The target was an ArsR family transcriptional regulator from Gammaproteobacteria.

Target sequence: MMSPTEFFKTLSDATRLRCLFLLSQCKSLCVCDFMEILDAPQSRISRHFKYLRDAGLVTDERKDQWVHYRINPELAPQWRDMLKQNMNHIRGQQPFVDDLARLKVYLERGCC

Starting binder sequence: PWSEGERRERRRRAVEDIRRILREISARREGLGDYLMGRLHDYGLTPEDKLEVIERVMRVATPEQRRVLESMREYALRVIRRRRAQ

In silico complex, binder last:
Amino acid sequence: MMSPTEFFKTLSDATRLRCLFLLSQCKSLCVCDFMEILDAPQSRISRHFKYLRDAGLVTDERKDQWVHYRINPELAPQWRDMLKQNMNHIRGQQPFVDDLARLKVYLERGCC
Amino acid sequence: PWSEGERRERRRRAVEDIRRILREISARREGLGDYLMGRLHDYGLTPEDKLEVIERVMRVATPEQRRVLESMREYALRVIRRRRAQ
């Protein structure tokens, strides 16, 4: 079970928070999606996702040539609820407004 | 922003780099699509330039290599469409 300190520490990085925000708005995303939306190098995205995966907040799924990430479906309800409320609270602030706008245009078919 | 000459040179180097990687790494390697797209991103290419590079490499690719390149092409086209919708 993830401790409260680990949970908040995981959220305390700007890039990780933006990644989690995007994942909260759709079902799954690949590494390239984060690179494009956040304009960040692959190595940085991958490093943050290792941290998120080790903390139990996200899981990965390999789909052929691509690695997809999603919020851990086995995440305890209390952490899932806290994550959801946090994301709802910040969605009206930058950079999350712009991030969401880019995501919605990108994923018009509702792959989320 | 790059001049057209600089963009052309970056595209040329990217084509050479992707072709070299595909000669050295099996087309079945896990996450190859992510890896190759990451290399293209590092060249500072626009989505249109990435598409051009992918298509150039596809012209000389083996059938196995074409699978990953086609997936990359579809991704690049999706990004281009998204940006034009803005």

All structures and binding effects described here were computed, and none was measured.

The first mutant, G38L, was far less likely to bind than the starting binder, by the model. G38, in the binder's second helix, had only grazed target M35 and Q42, and with leucine there the model could not place the binder reliably. Glycine has no side chain, so the helix may have approached the target too closely to admit a bulky one. The starting binder remained the parent sequence, on which new mutants were built.

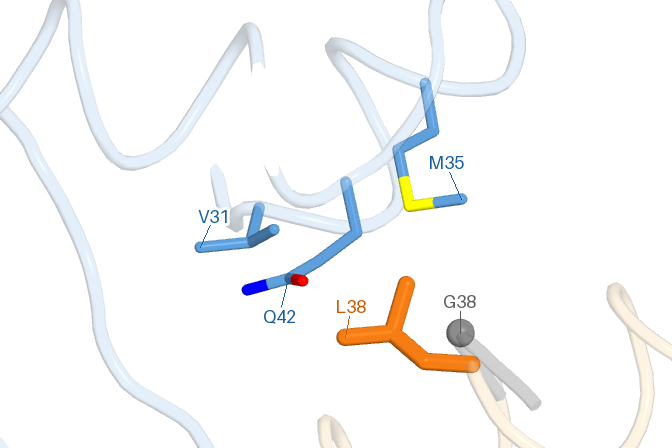
G38L is shown beside target V31, M35 and Q42, with the old residue in gray, the new side chain in orange and target residues in blue. In every panel, a dashed line is a polar contact in that particular model; a bond that most other predictions lack is treated as absent in the text.

I25L+R67E left the modelled interface essentially unchanged, and neither mutation was kept. Binder position 25, in a loop, made no consistent target contact with either side chain. R67, in the fourth helix, also lacked a steady partner, while glutamate there merely brushed target Q65.

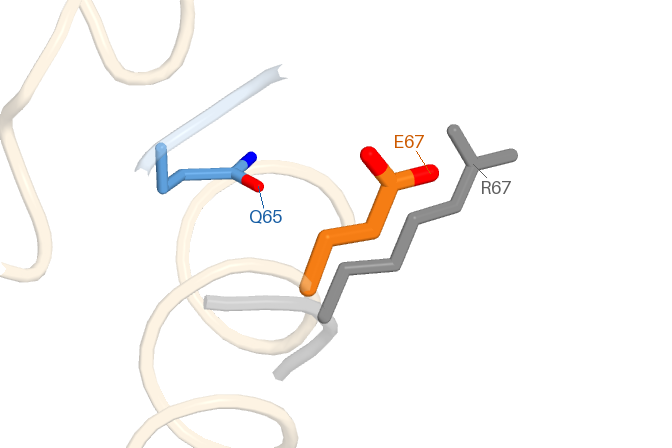
R67E is shown beside target Q65.

V68L was about as likely to bind as the parent sequence, by the model, and was set aside. Both side chains rested against target Q65 from the fourth helix. Elsewhere, binder A27 gained a backbone hydrogen bond to Q65, while binder D34 lost one to target Q42.

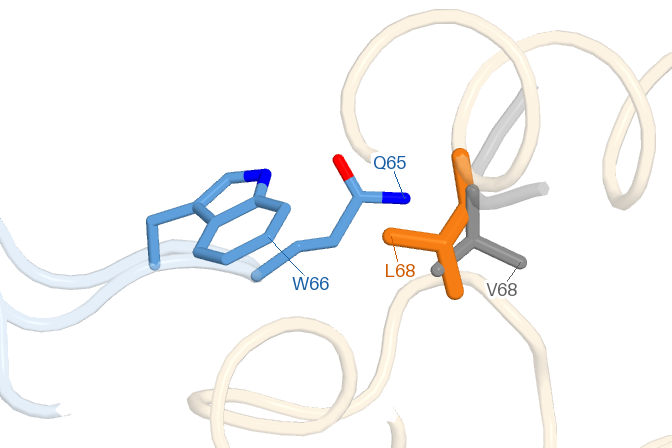
V68L is shown with target Q65 and W66.

With V68T, the modelled interface again held level. Threonine resembles valine in shape but carries a hydroxyl, and it added a hydrogen bond to target Q65 while preserving the packing. Binder Y75, however, lost its hydrogen bonds to the backbone of target C32 and D33, which may have offset the gain. Valine stayed.

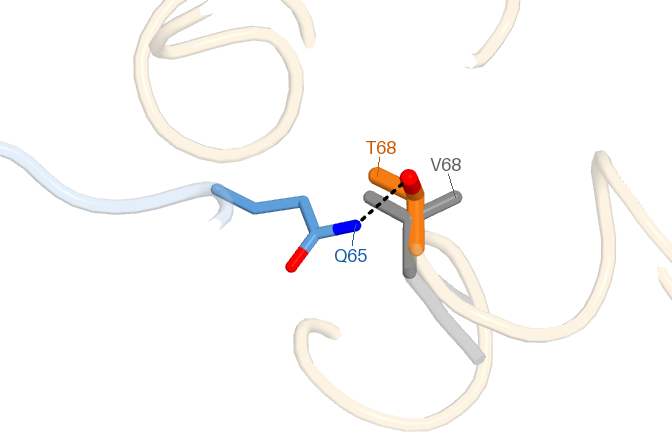
V68T is shown next to target Q65.

E30A+D34F made the modelled interface deteriorate and was discarded. Binder E30, in a loop, had formed a salt bridge with target R62. Binder D34, in the second helix, had lain against target V31 and W66 and made hydrogen bonds with Q42 and the backbone of V67. The mutant had no dependable bound structure, and the effect of removing the salt bridge could not be separated from that of adding the ring.

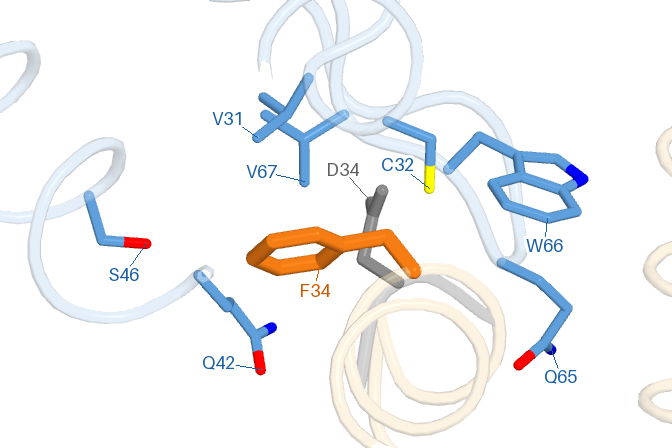
D34F is shown among target V31, C32, Q42, S46, Q65, W66 and V67.

D34L improved the modelled interface and became the parent sequence. Leucine gave up the aspartate's hydrogen bonds but nestled against target V31, Q42, W66 and V67, while its backbone bonded to that of target Q65. Burying a charge among valines and a tryptophan is costly, so this largely nonpolar patch probably suited a hydrophobic side chain of similar size better.

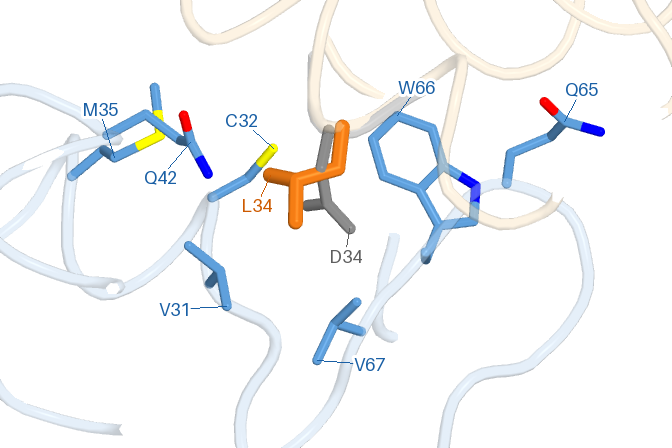
D34L is shown among target V31, C32, M35, Q42, Q65, W66 and V67.

By the model, L34Y was far less likely to bind than the new parent sequence. Tyrosine kept leucine's packing partners and even added hydrogen bonds with target Q42 and S46, so the contacts did not explain the loss. An aromatic ring may have been too bulky here, which would also fit the earlier mutant containing phenylalanine. Leucine was retained.

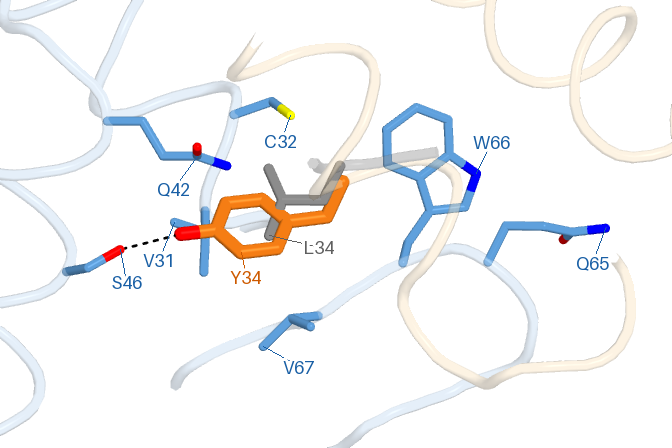
L34Y is shown with target V31, C32, Q42, S46, Q65, W66 and V67.

The modelled interface deteriorated sharply with G33Y, which was dropped. G33, in the second helix, had hydrogen-bonded through its backbone to target Q65, whereas the mutant could not be positioned with confidence. Backbone pairing brings two chains close together, and there was probably little room for a large side chain.

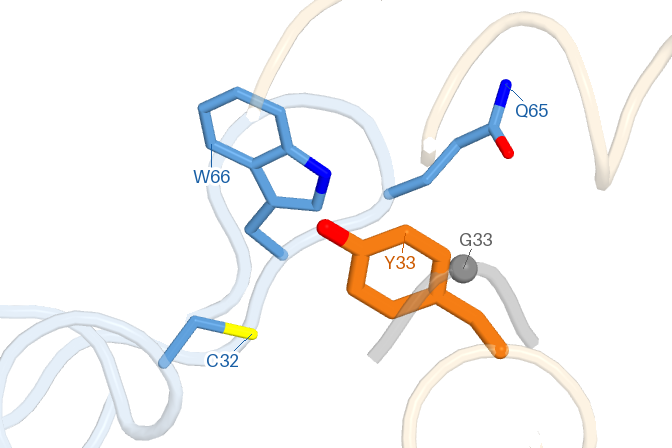
G33Y is shown beside target C32, Q65 and W66.

R67K made no appreciable difference to the predicted likelihood of binding and was not kept. In this parent sequence, binder R67 formed a salt bridge with target D64. The shorter lysine retained the charge but found no stable partner, suggesting that the bridge contributed little.

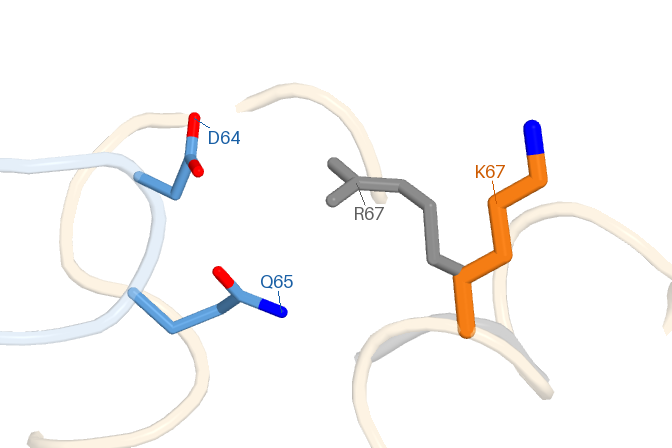
R67K is shown with target D64 and Q65.

R78E likewise left the modelled interface about where it had been. The arginine, in the binder's fourth helix, had no persistent target contact, and glutamate only skimmed target R109. Opposite charges attract, but so marginal an encounter apparently offered little, and arginine stayed.

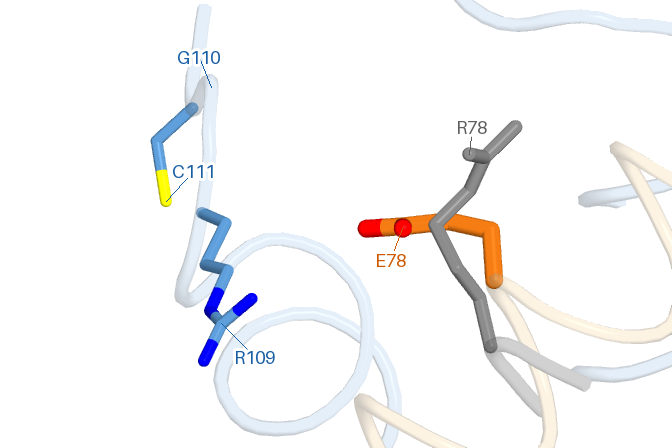
R78E is shown near target R109, G110 and C111.

H41W was less likely to bind, by the model, and the parent sequence stood. Histidine, in the second helix, had leaned on target M35, and the larger tryptophan also reached D39, A40 and P41. The broader contact gave no evident reason for the decline.

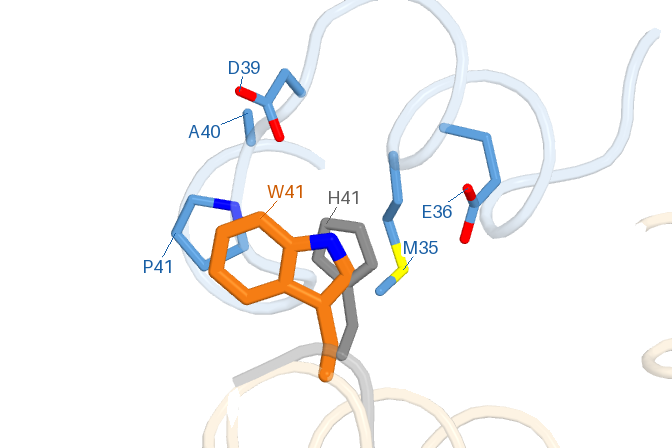
H41W is shown with target M35, E36, D39, A40 and P41.

With H41W+R82I, the modelled interface improved, and both mutations entered the parent sequence. W41 covered the same target residues as it had alone. In the fourth helix, R82 had touched target V105, whereas isoleucine lay against V105, Y106 and R109, plausibly matching their nonpolar portions better. Adding R82I thus turned a loss into a gain, but it was never tested alone, so whether tryptophan helped in the pair remained unknown.

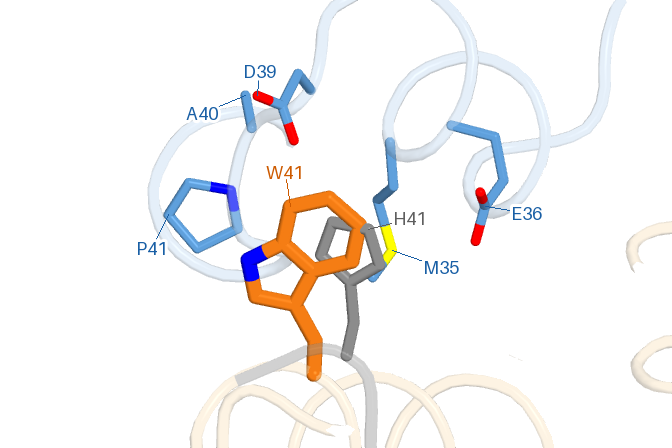
H41W, as part of H41W+R82I, is shown with target M35, E36, D39, A40 and P41.

V68L, repeated on this parent sequence, made the modelled interface deteriorate and was rejected. Leucine again met target Q65, and binder A27 again gained a backbone hydrogen bond to it, but the salt bridge between binder R67 and target D64 disappeared. R67K had lost that bridge without penalty, so this was an incomplete explanation at best. A mutation that was neutral in one background had proved unfavorable in another.

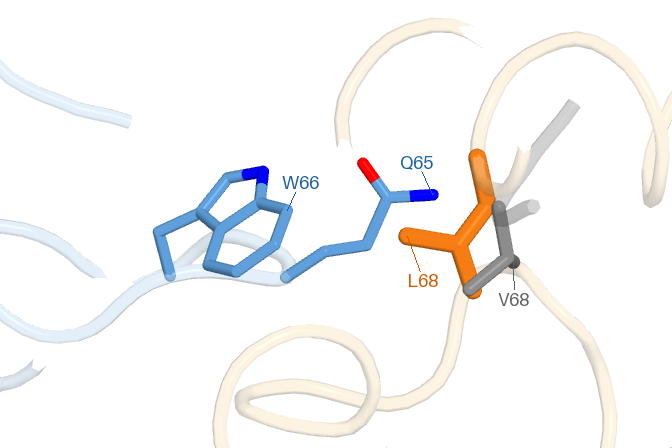
V68L is shown beside target Q65 and W66.

G33L+G38N was much less likely to bind, by the model, and both glycines were retained. G33 had paired with the backbone of target Q65, and G38 had lightly touched target M35 and Q42; the mutant yielded no trustworthy complex. Neither mutation could be blamed individually, though crowding along the second helix would agree with both G38L and G33Y.

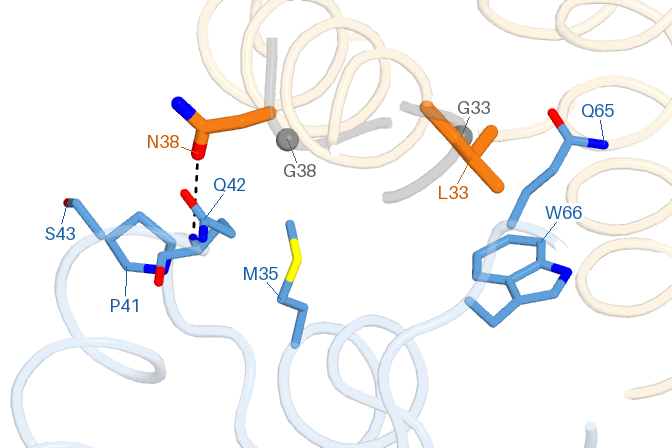
G33L+G38N is shown with target M35, P41, Q42, S43, Q65 and W66.

M72E caused a large deterioration in the modelled interface and was not carried forward. Methionine, in the fourth helix, had rested on target W66, and with glutamate no bound arrangement was convincing. A charged carboxylate was probably a poor substitute for a flexible nonpolar chain beside that ring, although it might also have disturbed the binder's own packing.

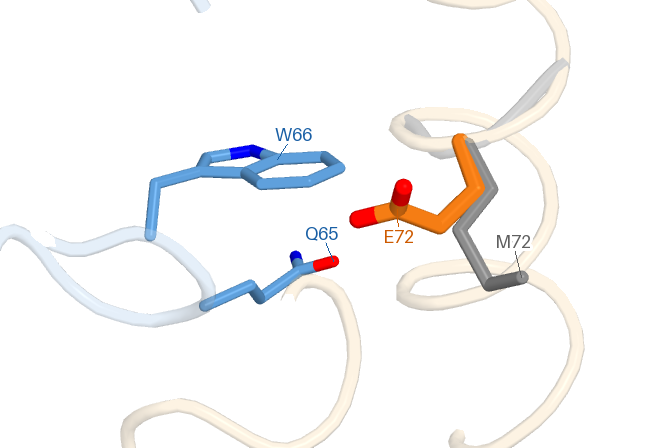
M72E is shown laid onto the parent sequence's pose, beside target Q65 and W66.

The model rated E30F+S71V far less likely to bind, so the parent sequence was unchanged. Binder E30 had only grazed target R62 and D64, while phenylalanine settled against R62 and V67. In the fourth helix, valine replaced serine's hydrogen bond to target W66 with packing against both Q65 and W66. Meanwhile, binder G31, G33 and L34 lost their backbone pairing with target D64 and Q65. The added bulk may have shifted that segment, though either mutation could have been responsible.

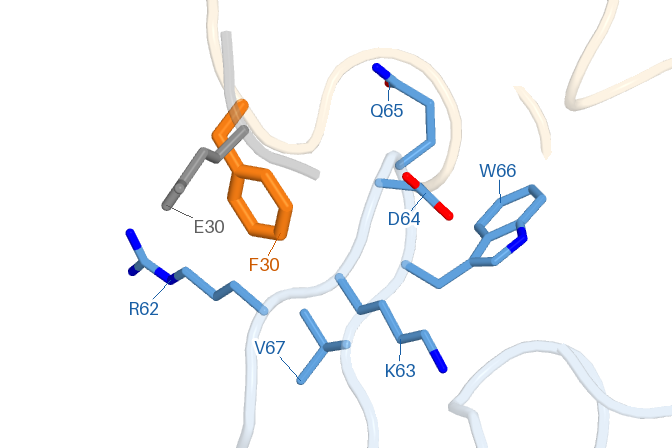
E30F is shown with target R62, K63, D64, Q65, W66 and V67.

G31S had a neutral effect on the modelled interface and was not adopted. In this binder loop, serine preserved glycine's hydrogen bond to the backbone of target D64. Because the bond used only backbone atoms, a small side chain could apparently be added without disrupting it.

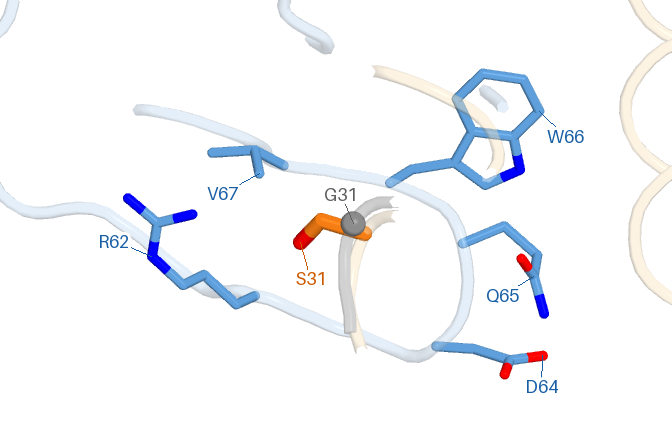
G31S is shown near target R62, D64, Q65, W66 and V67.

S71A was more likely to bind, by the model, and was kept. Alanine surrendered serine's hydrogen bond to target W66 but sat against both Q65 and W66. Around that tryptophan, binder Y75 gained contact as binder M72 lost it. Alanine is small, nonpolar and favorable in helices, which may have allowed a snug fit. The larger, branched valine had been tried only alongside E30F, so a size limit here remained tentative.

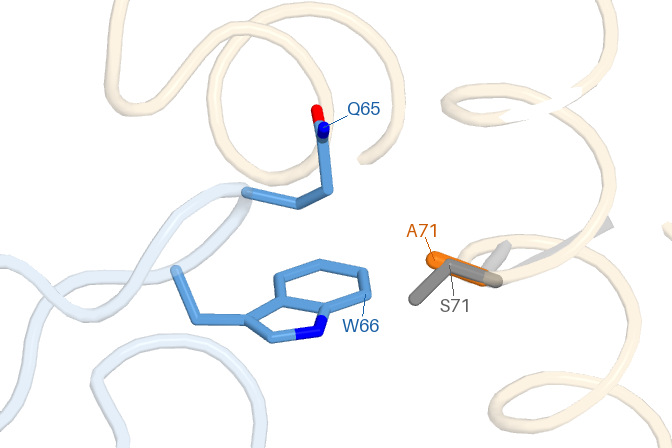
S71A is shown beside target Q65 and W66.

The best design overall carried D34L+H41W+S71A+R82I and was far more likely to bind than the starting binder, by the model, with a confidently predicted interface.

Final binder sequence: PWSEGERRERRRRAVEDIRRILREISARREGLGLYLMGRLWDYGLTPEDKLEVIERVMRVATPEQRRVLEAMREYALRVIRIRRAQ

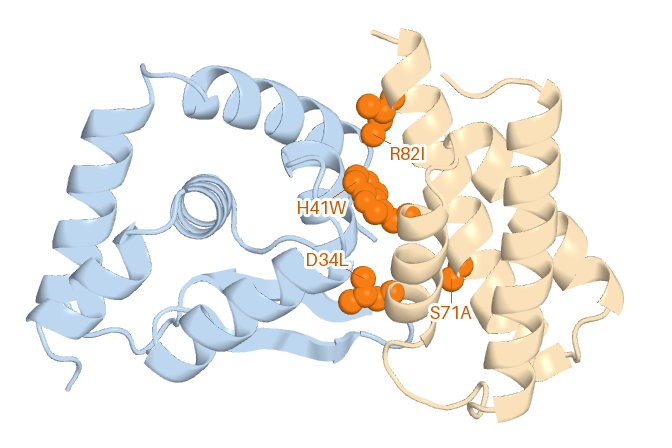
The whole final complex is shown with the target in pale blue, the binder in pale orange and the side chains that differ from the start as orange spheres.

For this target, the predictions favored a binder whose backbone at positions 31, 33 and 34 paired with target D64 and Q65, with glycine retained at 33 and 38. Around that pairing they favored nonpolar side chains of modest size: leucine at 34 against target V31 and V67, valine at 68 against Q65, and alanine at 71 against W66. Isoleucine at 82, facing target V105, Y106 and R109, was favored in combination with tryptophan at 41, facing target M35 and P41. Binder M37 on target C32 and W66, binder Y75 bonded to target C32 and D33, and the salt bridges from binder K50 and R83 to target E36 also supported the modelled interface, though none was varied. The predictions argued against larger residues at 33 and 38, an aromatic ring at 34, a negative charge at 72, and tryptophan at 41 on its own.